# Side-chain substitutions in a minibinder against a terpene synthase domain

Covering a helical surface that mixes aliphatic, aromatic and charged side chains poses a chemical problem: displacing water from nonpolar groups is favorable, but buried polar groups need new partners. Here that surface belongs to a terpene synthase metal-binding domain-containing protein from Lamiales, and the binder is a 70-residue helical miniprotein. All structures and binding effects are computed and would need testing by experiment.

Target sequence: MAYDVLKEHNFNIIPNARKLWAELCRLYLIEARWYNSGYFPSLSEYLNIAVTSSTGPLLLFHAFVTTINPLTKKDLGRLEQKPGIIHWPSLILRLIDDLGTSTDELKRGDVPKSIQCYMNDTGCSEEDARDHIQNLVDVTLKKLNKDILMDCSFKDLVGPALNLAKISRCIYLYGDGFGVPHLQTKKDLTSLIVEPIPLQQFRGDV

Starting binder: MNLFVTLLSFLDVAKEFVKEAKNNPELKEALAIALEKNRKIISSLLSKLSEEERKIVLERMKEIEKLYNS

Co-folded model of the target and the binder:
Amino acid sequence: MAYDVLKEHNFNIIPNARKLWAELCRLYLIEARWYNSGYFPSLSEYLNIAVTSSTGPLLLFHAFVTTINPLTKKDLGRLEQKPGIIHWPSLILRLIDDLGTSTDELKRGDVPKSIQCYMNDTGCSEEDARDHIQNLVDVTLKKLNKDILMDCSFKDLVGPALNLAKISRCIYLYGDGFGVPHLQTKKDLTSLIVEPIPLQQFRGDV
Amino acid sequence: MNLFVTLLSFLDVAKEFVKEAKNNPELKEALAIALEKNRKIISSLLSKLSEEERKIVLERMKEIEKLYNS
């Protein structure tokens, strides 16, 4: 039923999605090579890759192609270019996921993350680095809100983008400093973010 | 966002990509990394699905992992 209709639309999107998947895979390999070589990128260098490797752009691509009706080849091309409606929520997801990293995980040192990159850039404490990354989240959210207000190109897709940003923030609030989130609390947060927010109702659901 | 429909679209394309890429030497290692990271992200979203939706998503993830390993 809904899956069959979605598969018909997905048939038209496979070439575009393949490119995004290949890019995702290539960027994961770059991150792995940084770890294996002991290389610490600057924060800027890290974020140029890690926004895409957050999987946010690919996830939002699928959210958008399942929302747009009718879906056109022009729409697919525009989405592949990672416009602000894709880029900003993906950066928020990346940064918030990085903030959820415990001190022990940072010391074990898998792939360099934004906190480690910033500490290496500046020599600051972990606490100062976390404050800086939190400020970047706040700044990025303001940029997302500005693009939503100023750009009518993707009005129907504003809800999915904001929901991704909101979901990311809720995960951070319960995943860092408090251990595993309580099950009841997760259900409460899920009930708050279940459906897309219509544009006319967008006014502070950040 | 209809999260269930989004995740199914994502996983259906992932399955097609795995079919094409698992035998490509340049992509096989990267695909393993991507599938593991995608598993983590999707798992963090499962709590936002109904029990029936969650079972379907998990089954699709298992199918993709089996396909990669075949």

Each mutant is built on and compared with the reference, the best design up to that point.

## 1. Asp12Leu

Asp12Leu does essentially nothing to predicted binding. In binder helix 1, the aspartate has no persistent partner, whereas leucine meets target Lys7 and Asn10 in a shifted pose. These polar neighbors probably offer little hydrophobic reward.

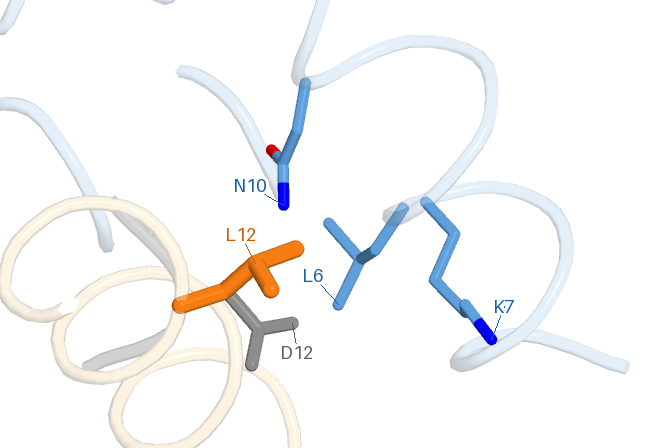
Asp12Leu near target Leu6, Lys7 and Asn10, with the old side chain gray, the new one orange and target residues blue. Dashes in these pictures mark polar contacts in a single prediction; a bond that most other predictions lack is treated as absent in the text.

## 2. Asn2Asp/Phe4Tyr/Phe17Trp/Glu20Tyr

The predicted effect of Asn2Asp/Phe4Tyr/Phe17Trp/Glu20Tyr is a reduction in binding. Near the binder's N-terminus, Asp2 stays free and Tyr4 only grazes target Met1. Further along helix 1, Trp17 keeps the phenylalanine's contacts, but Tyr20 forfeits the salt bridge to target Arg18, a plausible though unisolated cause.

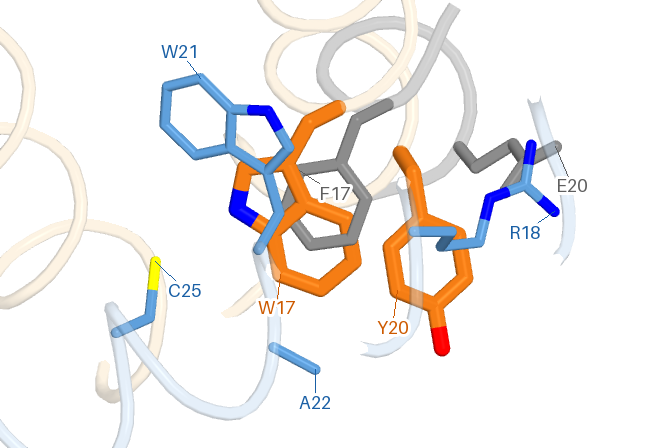
Phe17Trp and Glu20Tyr with target Arg18, Trp21, Ala22 and Cys25.

## 3. Phe10Met/Asn38Val

When introduced into this binder, Phe10Met/Asn38Val improves predicted binding, and the mutant becomes the reference. The pose shifts. In helix 1, Met10 retains target Leu58, Leu59 and His62 but releases Trp21 and Thr55. In helix 2, position 38 trades a hydrogen bond to target Thr55 for packing against Trp21, whose indole may suit a nonpolar neighbor.

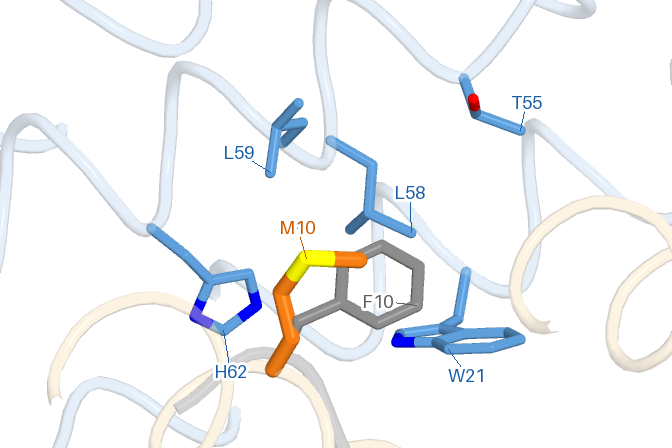
Phe10Met with target Trp21, Thr55, Leu58, Leu59 and His62.

## 4. Lys48Arg

In the Lys48Arg mutant, binding is modelled to be about as strong as in the reference. The helix 2 lysine has no stable contact, and arginine merely brushes target Ile167 and Cys170. Exchanging cations apparently offers this nonpolar patch little.

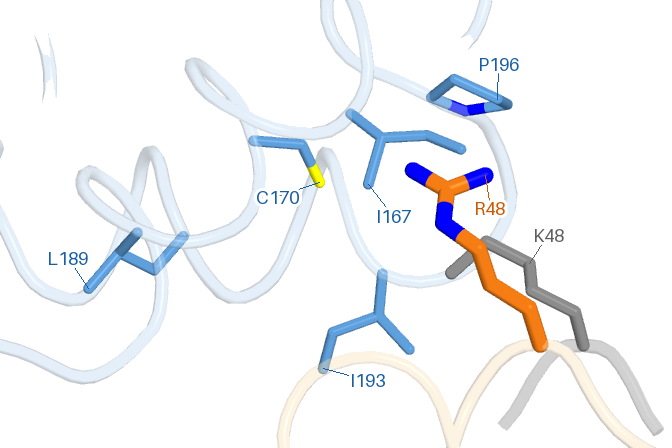
Lys48Arg with target Ile167, Cys170, Leu189 and Ile193.

## 5. Leu7Thr/Leu8Ala/Glu20Leu/Leu45Glu

Set against the reference, Leu7Thr/Leu8Ala/Glu20Leu/Leu45Glu is predicted to bind far more weakly, and no reliable pose emerges. In the reference, helix 1 residues Leu7, Leu8 and Glu20 respectively graze target Leu59, cover Val5 and pair with Arg18, while Leu45 in helix 2 meets target Ile167. Stripping away leucines and a salt bridge could disturb both interface and fold.

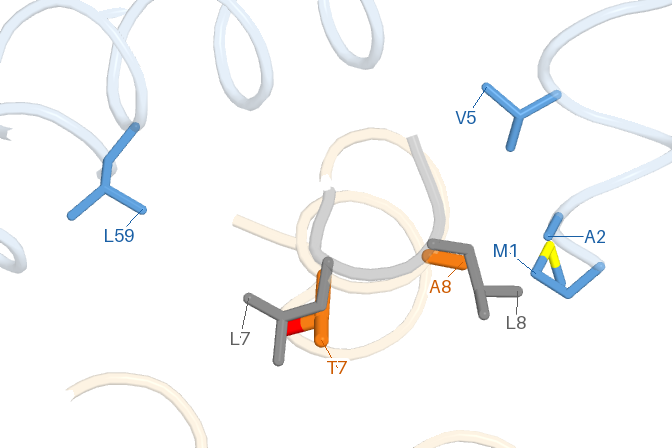
Leu8Ala and Leu7Thr with target Met1, Ala2, Val5 and Leu59.

## 6. Leu35Phe

With Leu35Phe, predicted binding suffers. The helix 2 leucine lies against target Trp21, but phenylalanine makes no lasting contact. The larger, rigid ring probably cannot fit the same space.

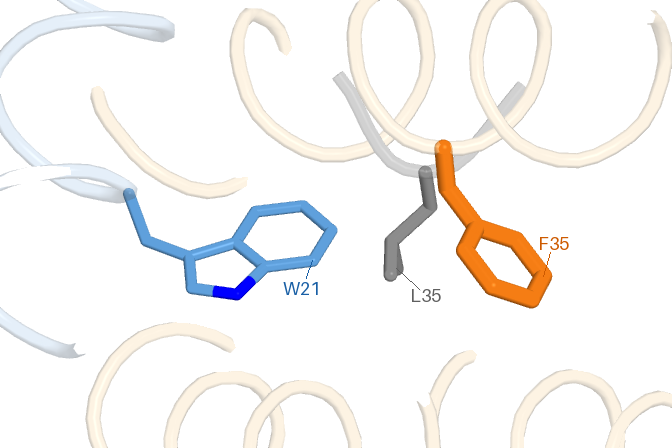
Leu35Phe beside target Trp21.

## 7. Ser9Tyr/Ala34Val

Ser9Tyr/Ala34Val reduces computed binding. In helix 1, Tyr9 reaches more target residues, including Leu6, Ile13 and Val65, but loses the serine's hydrogen bond to His62. In helix 2, Val34 exchanges target Tyr28 for Cys25. Binder Lys37 also leaves that tyrosine, and Met10 loses target Leu58, suggesting that added bulk disturbs existing packing.

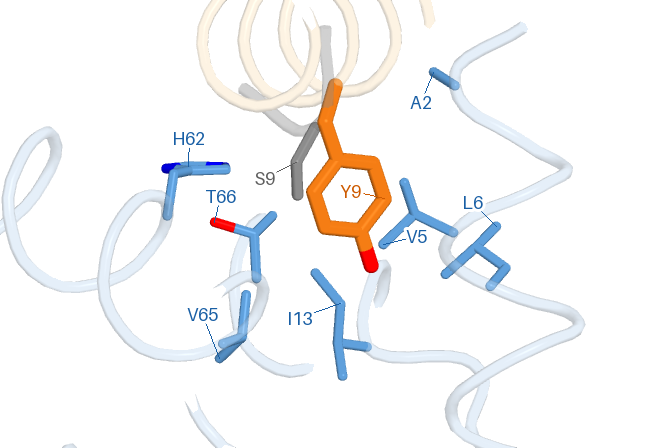
Ser9Tyr with target Leu6, Ile13, His62, Val65 and Thr66.

## 8. Ala14Gly

The modelled effect of Ala14Gly is an improvement in binding, and it is carried forward. The helix 1 alanine presses on target Trp21, which glycine only skims. The pose shifts, and binder Phe17 and Glu20 lose packing against target Arg18. These losses do not explain the gain, though removing the methyl may relieve crowding at the indole.

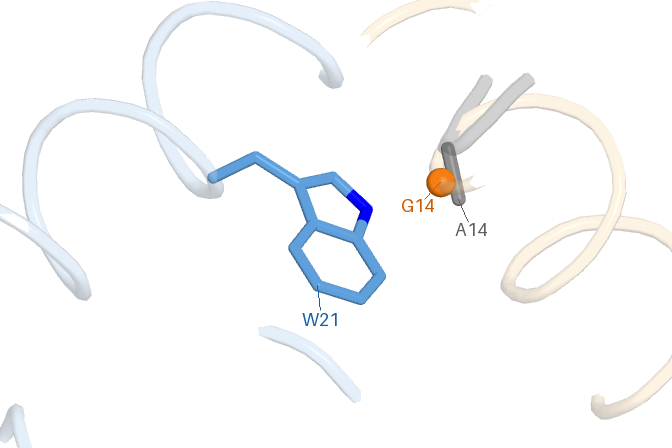
Ala14Gly beside target Trp21.

## 9. Phe17Lys/Glu26Ile/Lys37Ala/Ser44Glu

Introducing Phe17Lys/Glu26Ile/Lys37Ala/Ser44Glu severely impairs predicted binding, leaving no dependable pose. In the reference, Phe17 covers target Trp21, Ala22 and Cys25, loop residue Glu26 grazes target Leu29, and Lys37 and Ser44 in helix 2 meet target Tyr28 and Ile171. Placing charges against nonpolar surface at binder positions 17 and 44 is a likely cost.

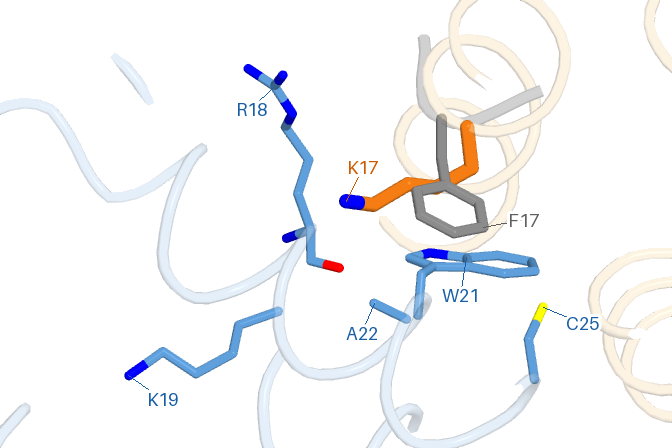
Phe17Lys laid onto the earlier design's pose, with target Arg18, Trp21, Ala22 and Cys25.

## 10. Val13Thr

In the Val13Thr mutant, predicted binding is stronger, making it the new reference. The helix 1 valine contacts target Ala17, Arg18 and His62. Threonine, similar in shape, trades Arg18 for target Ile13 and adds hydrogen bonds to Trp21 and His62, probably by satisfying their ring nitrogens. As the pose adjusts, binder Phe17 and Glu20 regain target Arg18, and binder Glu16 meets target Ile14.

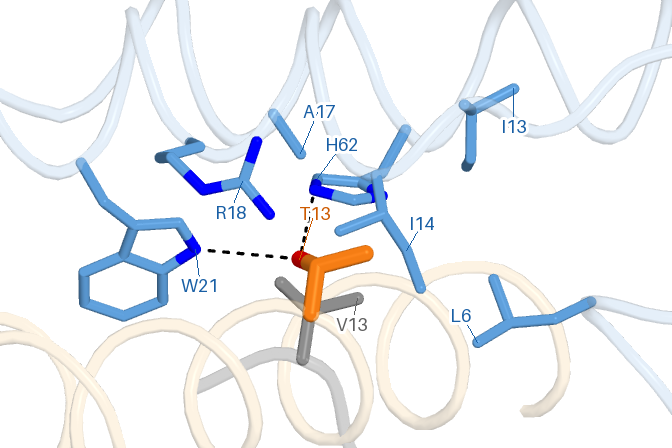
Val13Thr with target Ile13, Ala17, Arg18, Trp21 and His62.

## 11. Phe17Glu/Val38Ile

Compared with the reference, Phe17Glu/Val38Ile is expected to bind more weakly. The pose moves, and Glu17 forms a salt bridge with target Arg18 and keeps Trp21 but abandons Ala22 and Cys25. Binder Ile38 adds target Thr55 to its Trp21 contact. The new ion pair may not repay the lost aromatic packing, although neither substitution is tested alone.

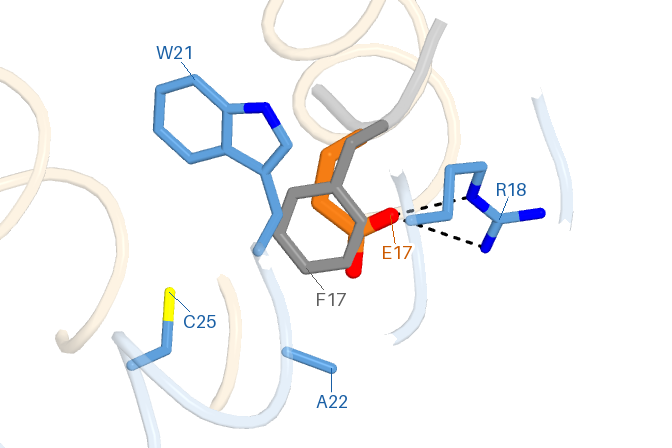
Phe17Glu with target Arg18, Trp21, Ala22 and Cys25.

## 12. Ala30Met/Ala34His

With Ala30Met/Ala34His, predicted binding suffers greatly. In helix 2, Met30 leaves target Cys25, keeps Leu29 and reaches Tyr28 and Ala32, while His34 adds target Trp21 and a hydrogen bond to Tyr28. However, binder Val38 loses target Trp21, and binder Thr13 loses target Ile13. The alanines probably permit a close approach that larger residues obstruct.

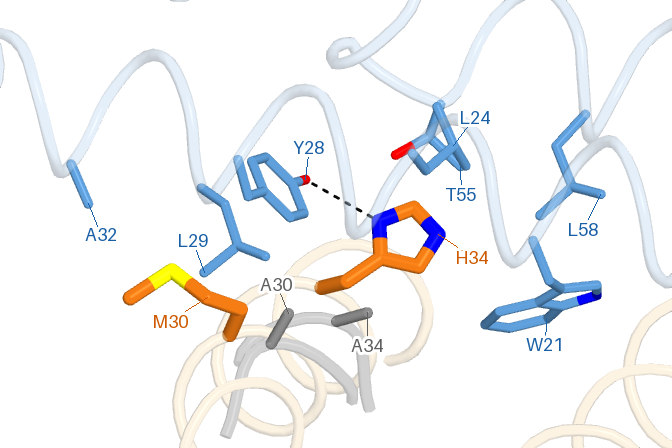
Ala34His and Ala30Met with target Trp21, Leu24, Tyr28, Leu29 and Ala32.

## 13. Asp12Ala/Ser47Met/Lys48Phe/Glu52Asp

Asp12Ala/Ser47Met/Lys48Phe/Glu52Asp improves modelled binding, and all four substitutions enter the reference. In helix 2, Met47 gains target Leu189, and Phe48 extends the lysine's Leu189 contact to Ile167 and Ile193. The pose shifts, bringing binder Leu45 onto target Leu59. Binder Ala12 loosens contact with target Leu6, and Asp52 in helix 3 remains unengaged. Covering the aliphatic patch is the likeliest benefit, but individual contributions are unresolved.

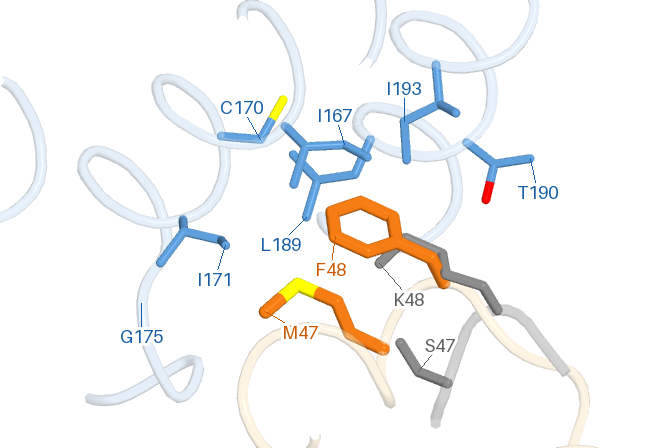
Lys48Phe and Ser47Met with target Ile167, Cys170, Leu189 and Ile193.

## 14. Val5Lys

The computed effect of Val5Lys on binding is neutral. Both side chains meet target Thr66 from early in helix 1, and the shifted pose adds a hydrogen bond from binder Thr6 to the same residue. The position seems exposed enough to tolerate a charge.

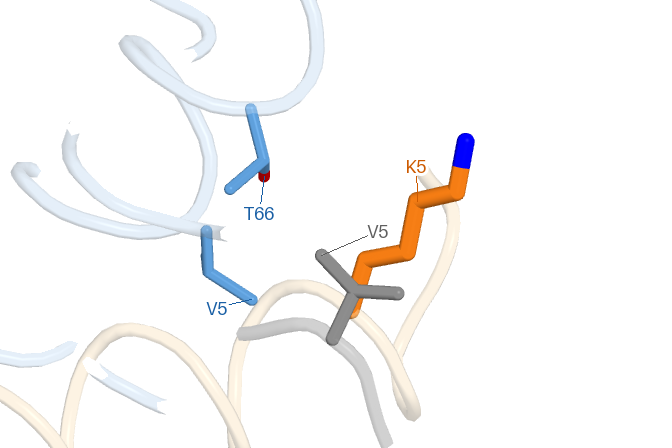
Val5Lys with target Val5 and Thr66.

## 15. Met10Phe

Introduced here, Met10Phe has no appreciable effect on predicted binding. The restored ring regains target Trp21 and Thr55, but binder Thr13, Ala34 and Leu45 each lose some packing, perhaps offsetting this. The tie hints that Asn38Val drove the gain in mutant 3, although the background has since changed.

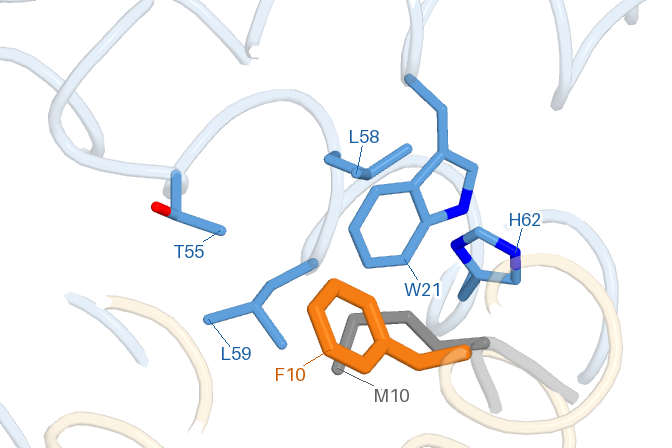
Met10Phe with target Trp21, Thr55, Leu58, Leu59 and His62.

## 16. Val5Leu

In the Val5Leu mutant, predicted binding roughly matches the reference. Leucine only grazes target Thr66, against which valine packs. Together with the lysine result, this suggests a permissive edge position.

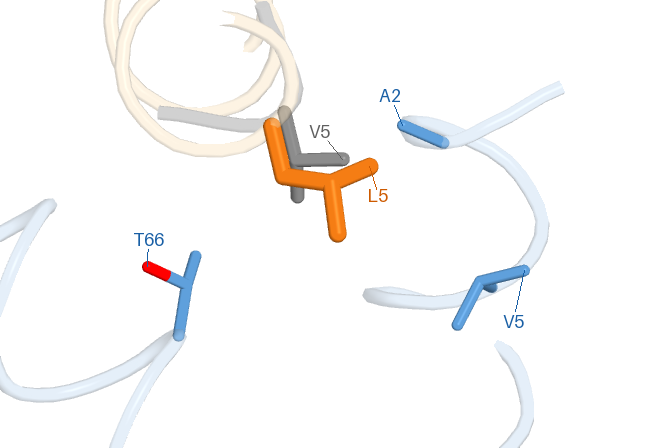
Val5Leu with target Ala2, Val5 and Thr66.

## 17. Met1Ile/Gly14Gln/Lys37Arg/Phe48Met

Against the reference, Met1Ile/Gly14Gln/Lys37Arg/Phe48Met is predicted to bind far more weakly. In an altered pose, the binder's N-terminal Ile1 loses target Pro160, and Gln14 restores bulk against target Trp21. Binder Arg37 keeps target Tyr28 and pairs with Glu31, but lies near the like-charged Arg94. Binder Met48 gains target Cys170 while releasing Leu189 and Ile193. Crowding, repulsion and lost hydrophobic cover could all contribute.

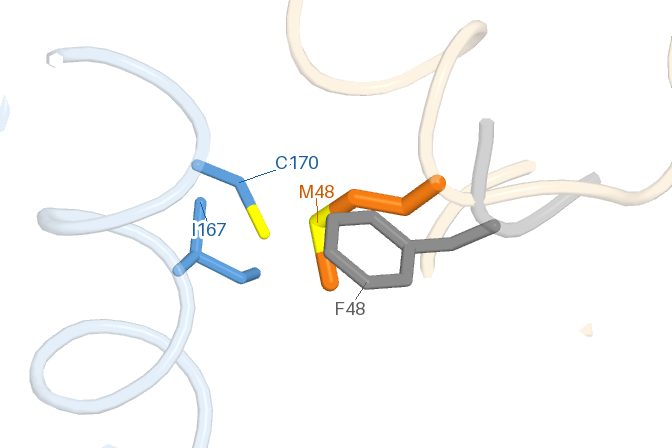
Phe48Met with target Ile167 and Cys170, the old binder laid onto the new pose.

## What the predictions favor

The best design is mutant 13, which combines Phe10Met, Asp12Ala, Val13Thr, Ala14Gly, Asn38Val, Ser47Met, Lys48Phe and Glu52Asp. It has a confidently modelled interface and is predicted to bind far better than the starting binder.

Final binder: MNLFVTLLSMLATGKEFVKEAKNNPELKEALAIALEKVRKIISSLLMFLSEDERKIVLERMKEIEKLYNS

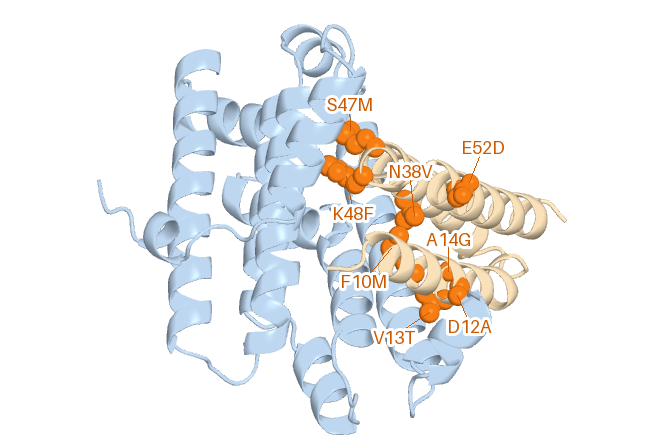
The final complex, with the target pale blue, the binder pale orange and side chains that differ from the start as orange spheres.

The predictions favor a close fit around target Trp21. In binder helix 1, this means threonine at 13 to hydrogen-bond with target Trp21 and His62, glycine at 14, and methionine or phenylalanine at 10 against target Leu58 and Leu59. Phenylalanine at 17 and glutamate at 20, which pairs with target Arg18, appear worth keeping. Position 5 tolerates variety.

In helix 2, they favor alanines at 30 and 34 against the target helix bearing Cys25 and Tyr28, leucine over phenylalanine at 35, and valine at 38. Hydrophobic residues at 45, 47 and 48 suit target Leu59, Ile167, Leu189 and Ile193.

Apart from binder positions 5, 10, 13, 14 and 35, these preferences rest mainly on combined substitutions and are less certain. The changes to avoid are added bulk at binder positions 9, 14, 30 and 34, charge at 17, 44 or 45, and loss of the salt bridge to target Arg18.